A glutamate on one of the target's helices sits at the rim of a hydrophobic patch, offering a charge and a packing surface side by side. The target is a predicted bacterial endonuclease distantly related to archaeal Holliday junction resolvase, possibly a single domain of it. All structures here are models of the target–binder complex, and all binding outcomes are predicted from them, not measured.

Target: MSNFELQEKAVKAATRFIERKGYELLEAGWTSPEGTRIDLVANDEDTLVFIDVTATEYGEGGFEGGKVKRSDLEIAAASWLAGNSPDGEIQVRFDIIDMLVVSADRALLRHHINAFSCGVE

Starting 73-residue minibinder: QNKAINQNYFILFPGGKGEPIKLSKKEDPKYYKIFQKYNKETKKEQKKLEKKEHKYYTLKSLKKRVKKFLGLQ

Predicted structure:
């Protein structure tokens, strides 16, 4: 399976995973004017969540920890919000969903909720 | 709500589209061992995260961060 095909399947699985958690999907596979990809945009109740999804094969190295630089994802999120302004005040967070494929039909998934919170002001 | 949380799941993928499953040491010893290893590591990381202050962004704080990284525009 190509890396592109693995990534596409990972985003679809992450979509179902967050929907099972009760998130409302707003966007899948959005590319900012700067060329940064946001894999998922979703609501978790009153919080808007921008999600970076990675998938690699199990072996050496473990979980990737996301593939987009924090600053690039923050800029992309601001661009999405400029075009999709919410009514009223909102909270925003960034999540990372990592997958390690362990076999043809099994993976480990790590959901890192609020991955960028440390050091915010 | 405003905490950083790391959680691991064992999932059906790609065919199950990320459906979490419960592992049995008896029925799935290989997968159980792999999951146990990574869950132990994630729990250690979670304990470190719990020692730090965590906040969600507001629209204002996100714009402030972006302005800082774009420089003095």
């Amino acid at each position: 399976m190509s890396n592109f095909e693995l990534q596409e399947k990972a985003v679809k699985a992450a979509t179902r995973f967050i929907e099972r958690k009760g998130y409302e999907l707003l966007e899948a596979g959005w590319t900012s004017p700067e060329g940064t990809r946001i894999d998922l945009v979703a609501n978790d109740e009153d919080t808007l969540v921008f999600i970076d999804v990675t998938a690699t094969e199990y072996g050496e190295g473990g979980f990737e920890g996301g593939k987009v630089k924090r600053s690039d994802l923050e800029i992309a999120a601001a661009s999405w919000l400029a075009g999709n302004s919410p009514d009223g005040e909102i909270q925003v967070r960034f999540d990372i969903i990592d997958m390690l494929v362990v076999s043809a039909d099994r993976a480990l998934l790590r959901h890192h909720i609020n991955a960028f919170s440390c050091g915010v002001e | 709500q405003n905490k950083a949380i790391n959680q691991n799941y064992f999932i059906l993928f790609p065919g199950g589209k990320g459906e979490p499953i419960k592992l049995s040491k008896k029925e799935d010893p290989k997968y159980y061992k792999i999951f146990q290893k990574y869950n132990k590591e994630t729990k250690k990381e979670q304990k470190k995260l719990e020692k730090k202050e965590h906040k969600y962004y507001t629209l204002k704080s996100l714009k402030k961060r972006v302005k800082k990284f774009l420089g003095l525009q």

That glutamate is Glu74, which faces the binder's second helix. The binder's first strand pairs with the target strand running from Ala107 to Ile113. Each variant is compared with the baseline, the best design so far. Substituted positions belong to the binder, and their contact partners to the target unless stated otherwise.

The first variant combines Phe13Leu and Val66Ala. Loop residue Phe13 lies against Leu6, Lys9, Ala10, Ala13, Met99, Val101 and Ala107, while Val66 in the second helix touches Glu74, Ile75 and Ala78. Predicted binding is about unchanged. Leucine loses the target's helix but retains Val101 and Ala107, and alanine keeps only Ile75. The contacts do not explain why these losses cost so little.

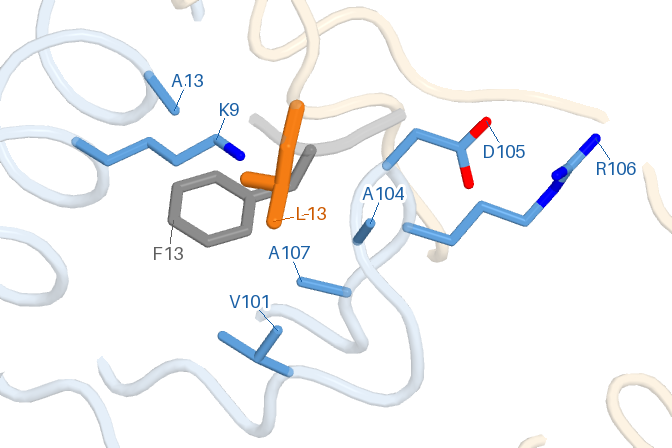
Phe13Leu near target Ala13, Val101 and Ala107, with the old side chain gray, the new one orange and target residues blue. Dashes in these pictures mark polar contacts in a single prediction; a bond that most other predictions lack is treated as absent in the text.

Glu19Ser and Lys55Glu alter loop residues that graze Arg20 and Asn114/Ser117, respectively. The variant matches the baseline in silico. Ser19 hydrogen-bonds to Arg20 and the Glu55 backbone to Asn114, probably too peripherally to matter.

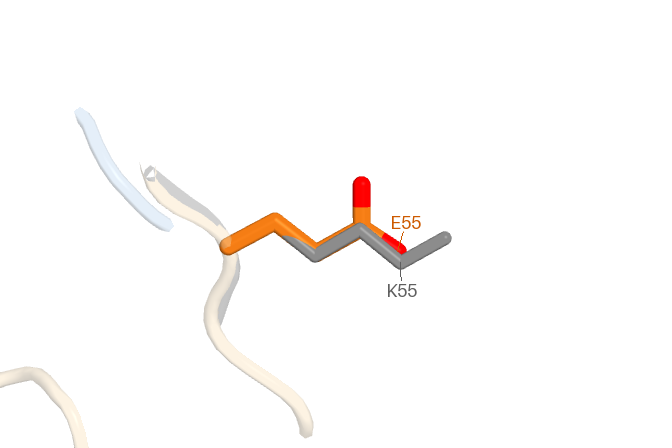
Lys55Glu, with no target residue close enough to be drawn.

In the second helix, Lys64Glu changes a residue with no steady partner, and Phe69Leu one resting on Ser71. Again, predicted binding holds level. Glu64 stays unengaged, while Leu69 touches Ser71, Glu74 and Ile75, suggesting the ring is dispensable.

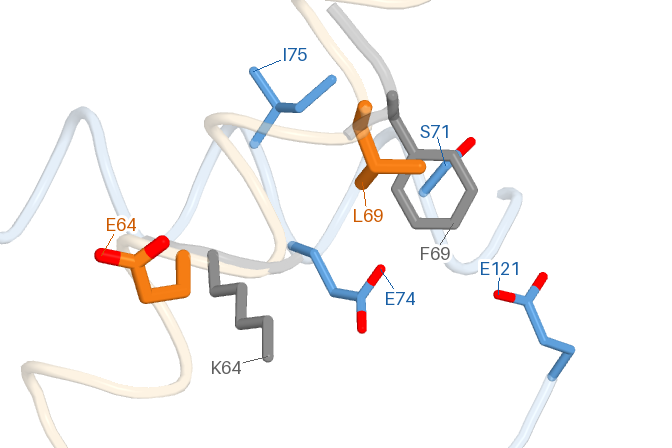
Phe69Leu and Lys64Glu with target Ser71, Glu74 and Ile75.

His54Glu and Tyr57Leu fall in the loop before that helix. His54 hydrogen-bonds to Ser117; Tyr57 hydrogen-bonds to Arg70 and Glu74 and packs against Val92, Phe94, Phe116 and Val120. This variant underperforms badly in silico. Glu54 touches Ser117 without the hydrogen bond, and Leu57 keeps only Phe94 and a backbone bond to Val92. Tyrosine likely suits this pocket by filling its nonpolar part while reaching the charged rim.

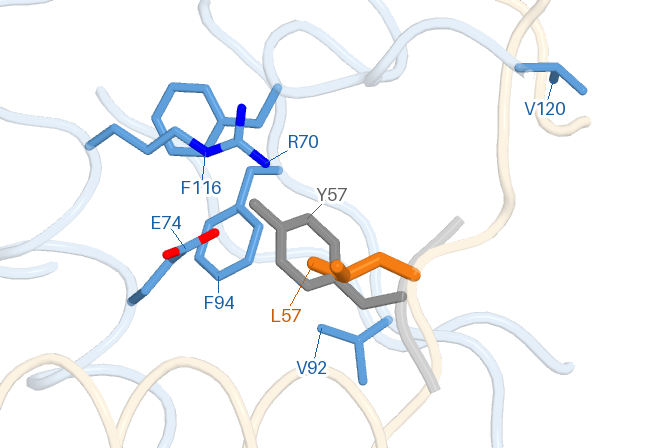
Tyr57Leu among target Arg70, Glu74, Val92, Phe94 and Phe116.

Next come Phe10Met, where the strand packs on Val102, Arg106 and Leu108, and Pro14Gly, in a loop touching Lys9. The pair is predicted to boost binding and becomes the baseline. Met10 lies along Arg106, Ala107 and Leu108, Gly14 makes little contact, and the binder's Glu19 gains a salt bridge to Arg20. Added flexibility may let this segment settle, though neither substitution can be credited alone.

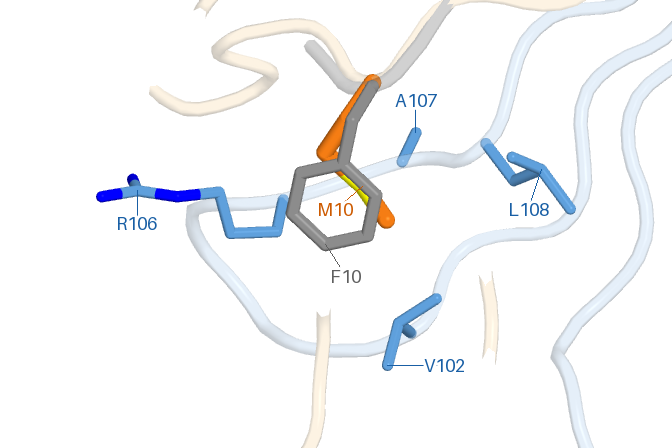
Phe10Met beside target Val102, Arg106, Ala107 and Leu108.

Ala4Ser changes a residue skimming Ile113 and Asn114, and Asn6Leu a strand residue lying on Arg110 and His112. The variant outperforms the baseline in silico, so both are carried forward. Ser4 hydrogen-bonds to His112 and the Asn114 backbone, plausibly securing the strand's start. Leucine keeps both partners and may better suit their nonpolar surfaces.

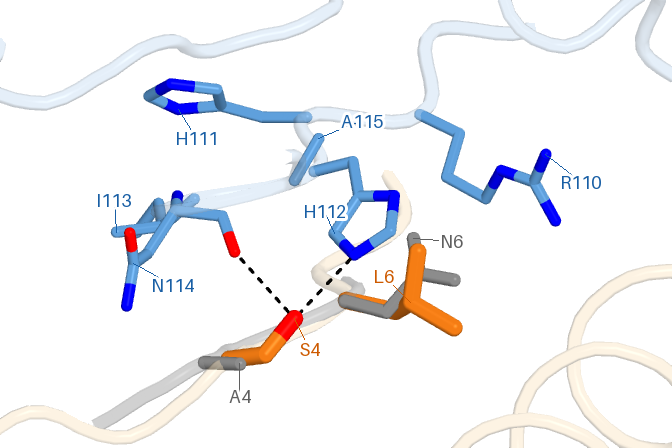
Asn6Leu and Ala4Ser with target Arg110, His112 and Asn114.

Ile11Thr is paired with Tyr38Arg. Strand residue Ile11 packs on Met99, Ala107 and Leu109; Tyr38, in the first helix, covers Tyr58, Gly62, Phe63, Leu100 and Leu108. Together they are predicted to diminish binding. Thr11 retains Leu109 and its backbone pairing, and Arg38 only Leu108. Both bring polar groups to hydrophobic surfaces, so either could be responsible.

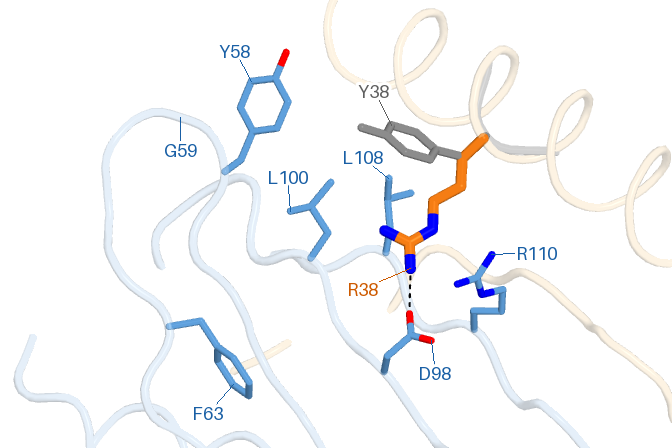
Tyr38Arg near target Tyr58, Phe63, Leu100 and Leu108.

Leu12Asp affects a strand residue scarcely reaching Asp105 and Arg106, while Glu19Lys reverses the charge beside Arg20. No clear difference emerges in silico. Asp12 remains marginal and Lys19 still rests on Arg20, implying that an acid is optional at position 19.

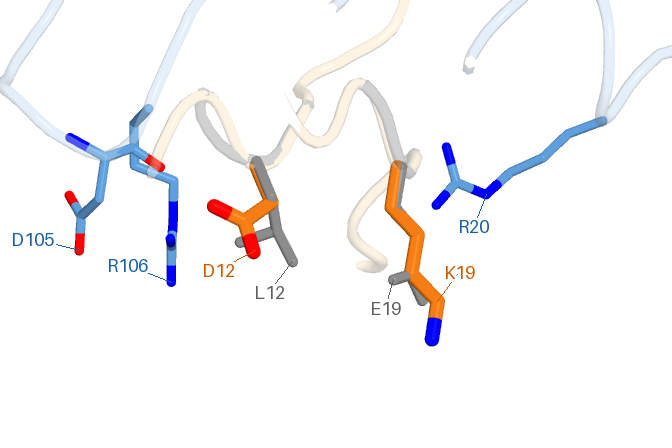
Glu19Lys and Leu12Asp with target Arg20, Asp105 and Arg106.

Lys3Arg and Tyr56Leu follow. Lys3 brushes Ile113 and Asn114, whereas Tyr56 touches Thr47, Gln91 and Asn114 and hydrogen-bonds to Arg93. Predicted binding stays about the same. Arg3 makes a backbone hydrogen bond to Asn114, and Leu56 keeps Gln91 and Arg93, which apparently suffices.

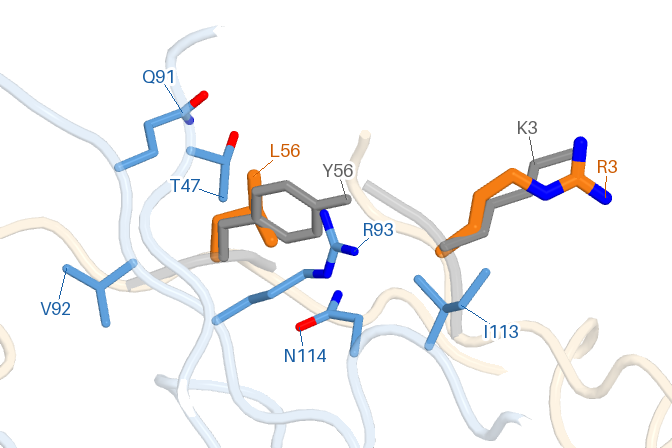
Tyr56Leu and Lys3Arg with target Gln91, Arg93 and Asn114.

Tyr31Phe removes a first-helix hydroxyl bonded to Ser103, on a ring touching Val102 and Arg106. Leu62Tyr enlarges a second-helix residue packed on Glu74, Ala77 and Phe94. The variant underperforms in silico. Tyr62 adds Ala78, Leu81, Val92 and hydrogen bonds to the target's backbone. Phe31, however, loses the Ser103 bond and moves onto Ala107 and Leu108, while the binder's Met10 loses its packing there. That rearrangement may outweigh the gains.

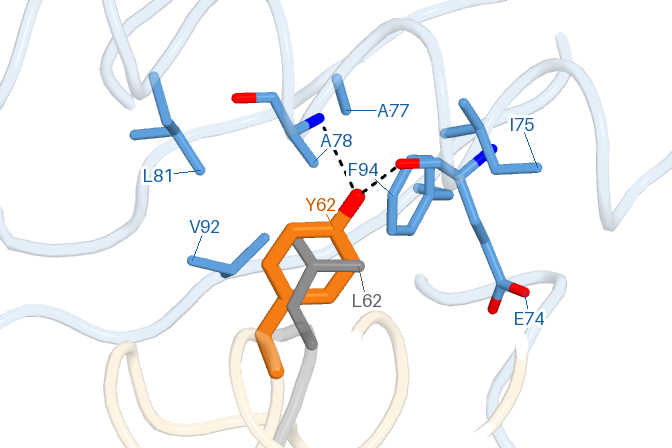
Leu62Tyr among target Glu74, Ala78, Leu81 and Phe94.

Leu62Phe revisits that site, together with Asn8Asp at a strand position lightly touching Leu109 and Arg110. This pair ties with the baseline in silico. Asp8 stays peripheral. Phe62 packs as widely as tyrosine did, but the binder's Tyr57 loses packing on Glu74 and Phe116, so a ring seems to fit without net benefit.

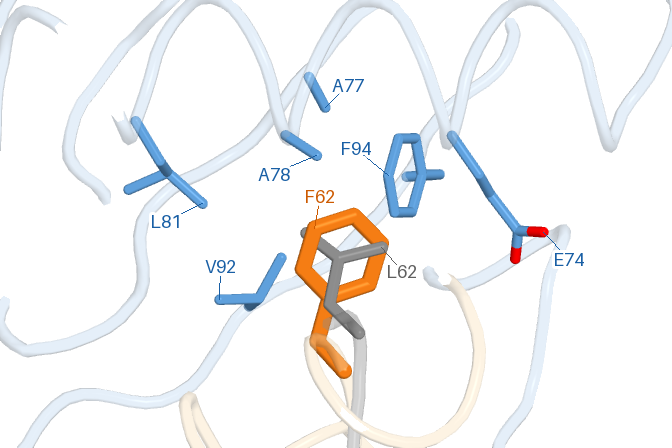
Leu62Phe among target Ala77, Leu81, Val92 and Phe94.

Asn2Gly changes a residue whose backbone bonds to Asn114, and Phe69His replaces the ring on Ser71. The substitutions are predicted to boost binding, and both join the baseline. Gly2 preserves its bond, while His69 keeps Ser71 and hydrogen-bonds to Glu74. A polar partner for that carboxylate may help, though the binder's Gly14 and Gly15 also gain backbone bonds, to Ala104 and Lys12.

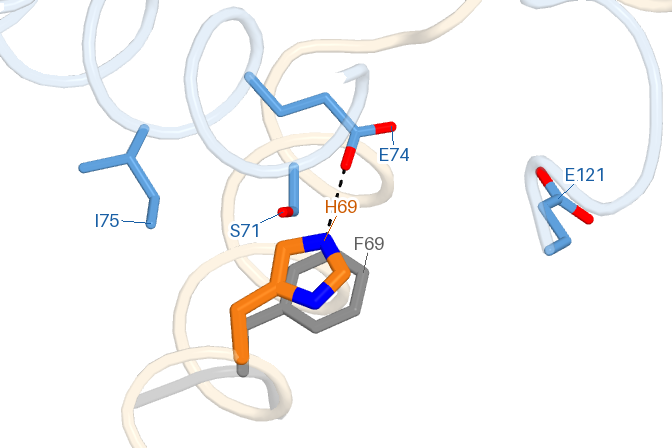
Phe69His beside target Ser71, Glu74 and Ile75.

Ile11Leu reshapes the side chain on Met99, Ala107 and Leu109, and Leu62Ala shortens the one on Glu74 and Phe94. The prediction is sharply diminished binding. Leu11 shifts toward Phe17 and no longer packs on Met99 or Ala107, and Ala62 has no steady contact. Two hydrophobic sites are probably left poorly filled.

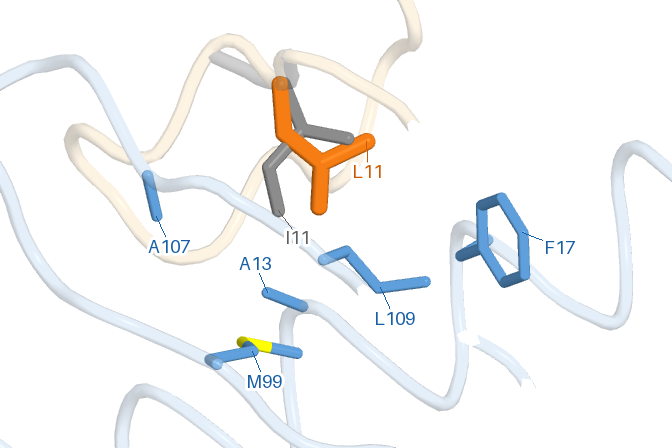
Ile11Leu near target Phe17, Met99, Ala107 and Leu109.

With Tyr9Pro and Glu53Leu, the changes fall on a strand residue touching Phe17 and Lys21 and a loop residue grazing Ser117 and Cys118. The variant underperforms by a wide margin in silico. Pro9 touches Phe17 and Leu109, keeping a backbone bond to the latter, and Leu53 finds no steady partner. Proline lacks an amide hydrogen and restricts the backbone, so it likely weakens strand pairing.

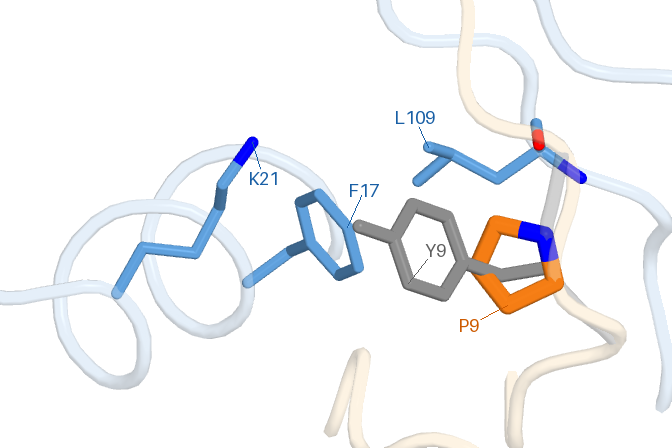
Tyr9Pro with target Phe17, Lys21 and Leu109.

Ile11Asp puts a charge against Met99, Ala107 and Leu109, while Tyr31Gln replaces the ring that touches Val102 and Arg106 and bonds to Ser103. Binding is predicted to diminish greatly. Asp11 abandons its packing for a salt bridge to Arg20, and Gln31 keeps Val102 but hydrogen-bonds to Arg106 instead of Ser103. The new polar contacts seem poor compensation for lost hydrophobic burial.

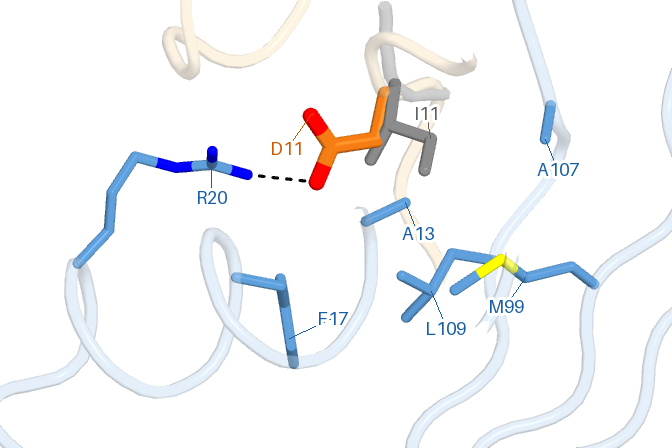
Ile11Asp near target Arg20, Met99, Ala107 and Leu109.

Gly15Glu changes a loop residue backbone-bonded to Lys12, and Tyr38Glu the ring spanning Tyr58, Gly62, Phe63, Leu100 and Leu108. In silico, the variant keeps pace with the baseline. Glu15 disengages and Glu38 retains only Tyr58 and Leu108. This tolerance suggests that the earlier Ile11Thr/Tyr38Arg loss came from threonine or from arginine itself, more than from removing the ring.

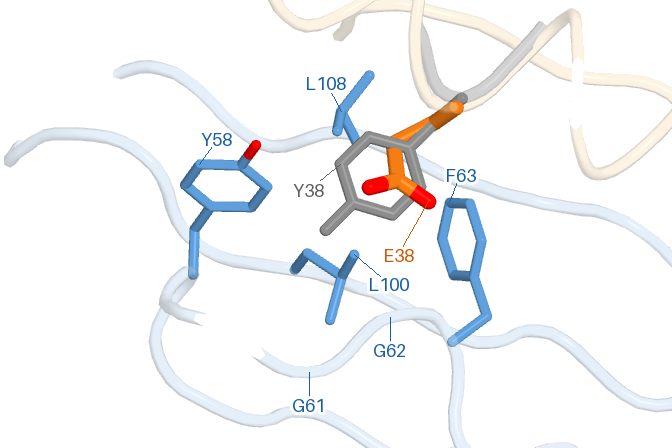
Tyr38Glu near target Tyr58, Phe63, Leu100 and Leu108.

Glu19Arg replaces the salt-bridge partner of Arg20, and Tyr57Thr the residue linking Arg70 and Glu74 to the Phe94 pocket. The combination is predicted to diminish binding. Arg19 sits beside a like charge, and Thr57 holds only Val92. Since lysine was tolerated at position 19, the missing tyrosine is the likelier cause.

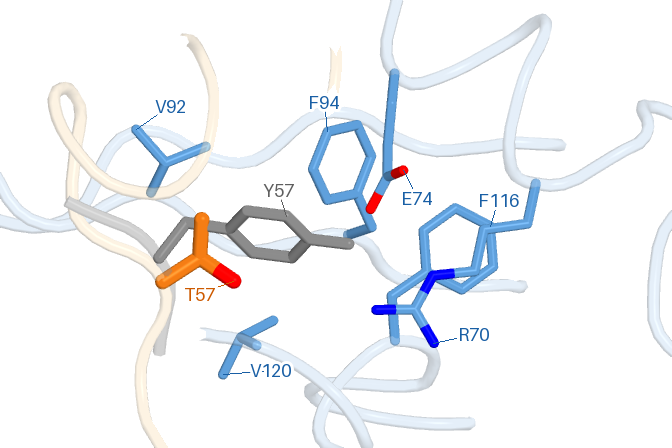
Tyr57Thr among target Arg70, Glu74, Val92 and Phe94.

The best design carries Asn2Gly, Ala4Ser, Asn6Leu, Phe10Met, Pro14Gly and Phe69His. It far outperforms the starting binder in silico, with a confidently modeled interface.

Final sequence: QGKSILQNYMILFGGGKGEPIKLSKKEDPKYYKIFQKYNKETKKEQKKLEKKEHKYYTLKSLKKRVKKHLGLQ

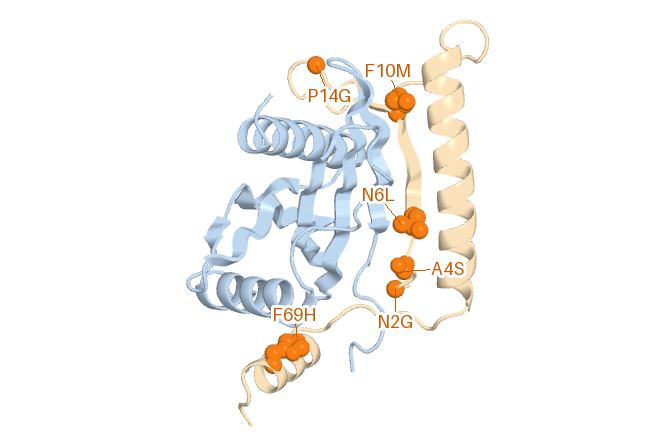
The final complex, with the target pale blue, the binder pale orange and side chains that differ from the start as orange spheres.

For this target, the predictions favor a binder strand paired along target residues 107 to 113, with isoleucine at binder position 11 covering Met99, Ala107 and Leu109, and tyrosine rather than proline at 9. They also favor Tyr57 joining the Phe94 pocket to Arg70 and Glu74, a leucine or phenylalanine at 62, and Tyr31 bonded to Ser103. Because substitutions came in pairs, these assignments remain inferences.

The predicted gains come with methionine at 10 and glycine at 14, a small hydrogen-bonding residue at 4 and leucine at 6, and glycine at 2 with histidine facing Glu74 at 69. Binder positions 13, 38, 56 and 66 each tolerate a smaller side chain, and several peripheral charges can vary. The models argue against replacing Ile11, shrinking Tyr57 or Leu62, or trading hydrophobic packing for a salt bridge.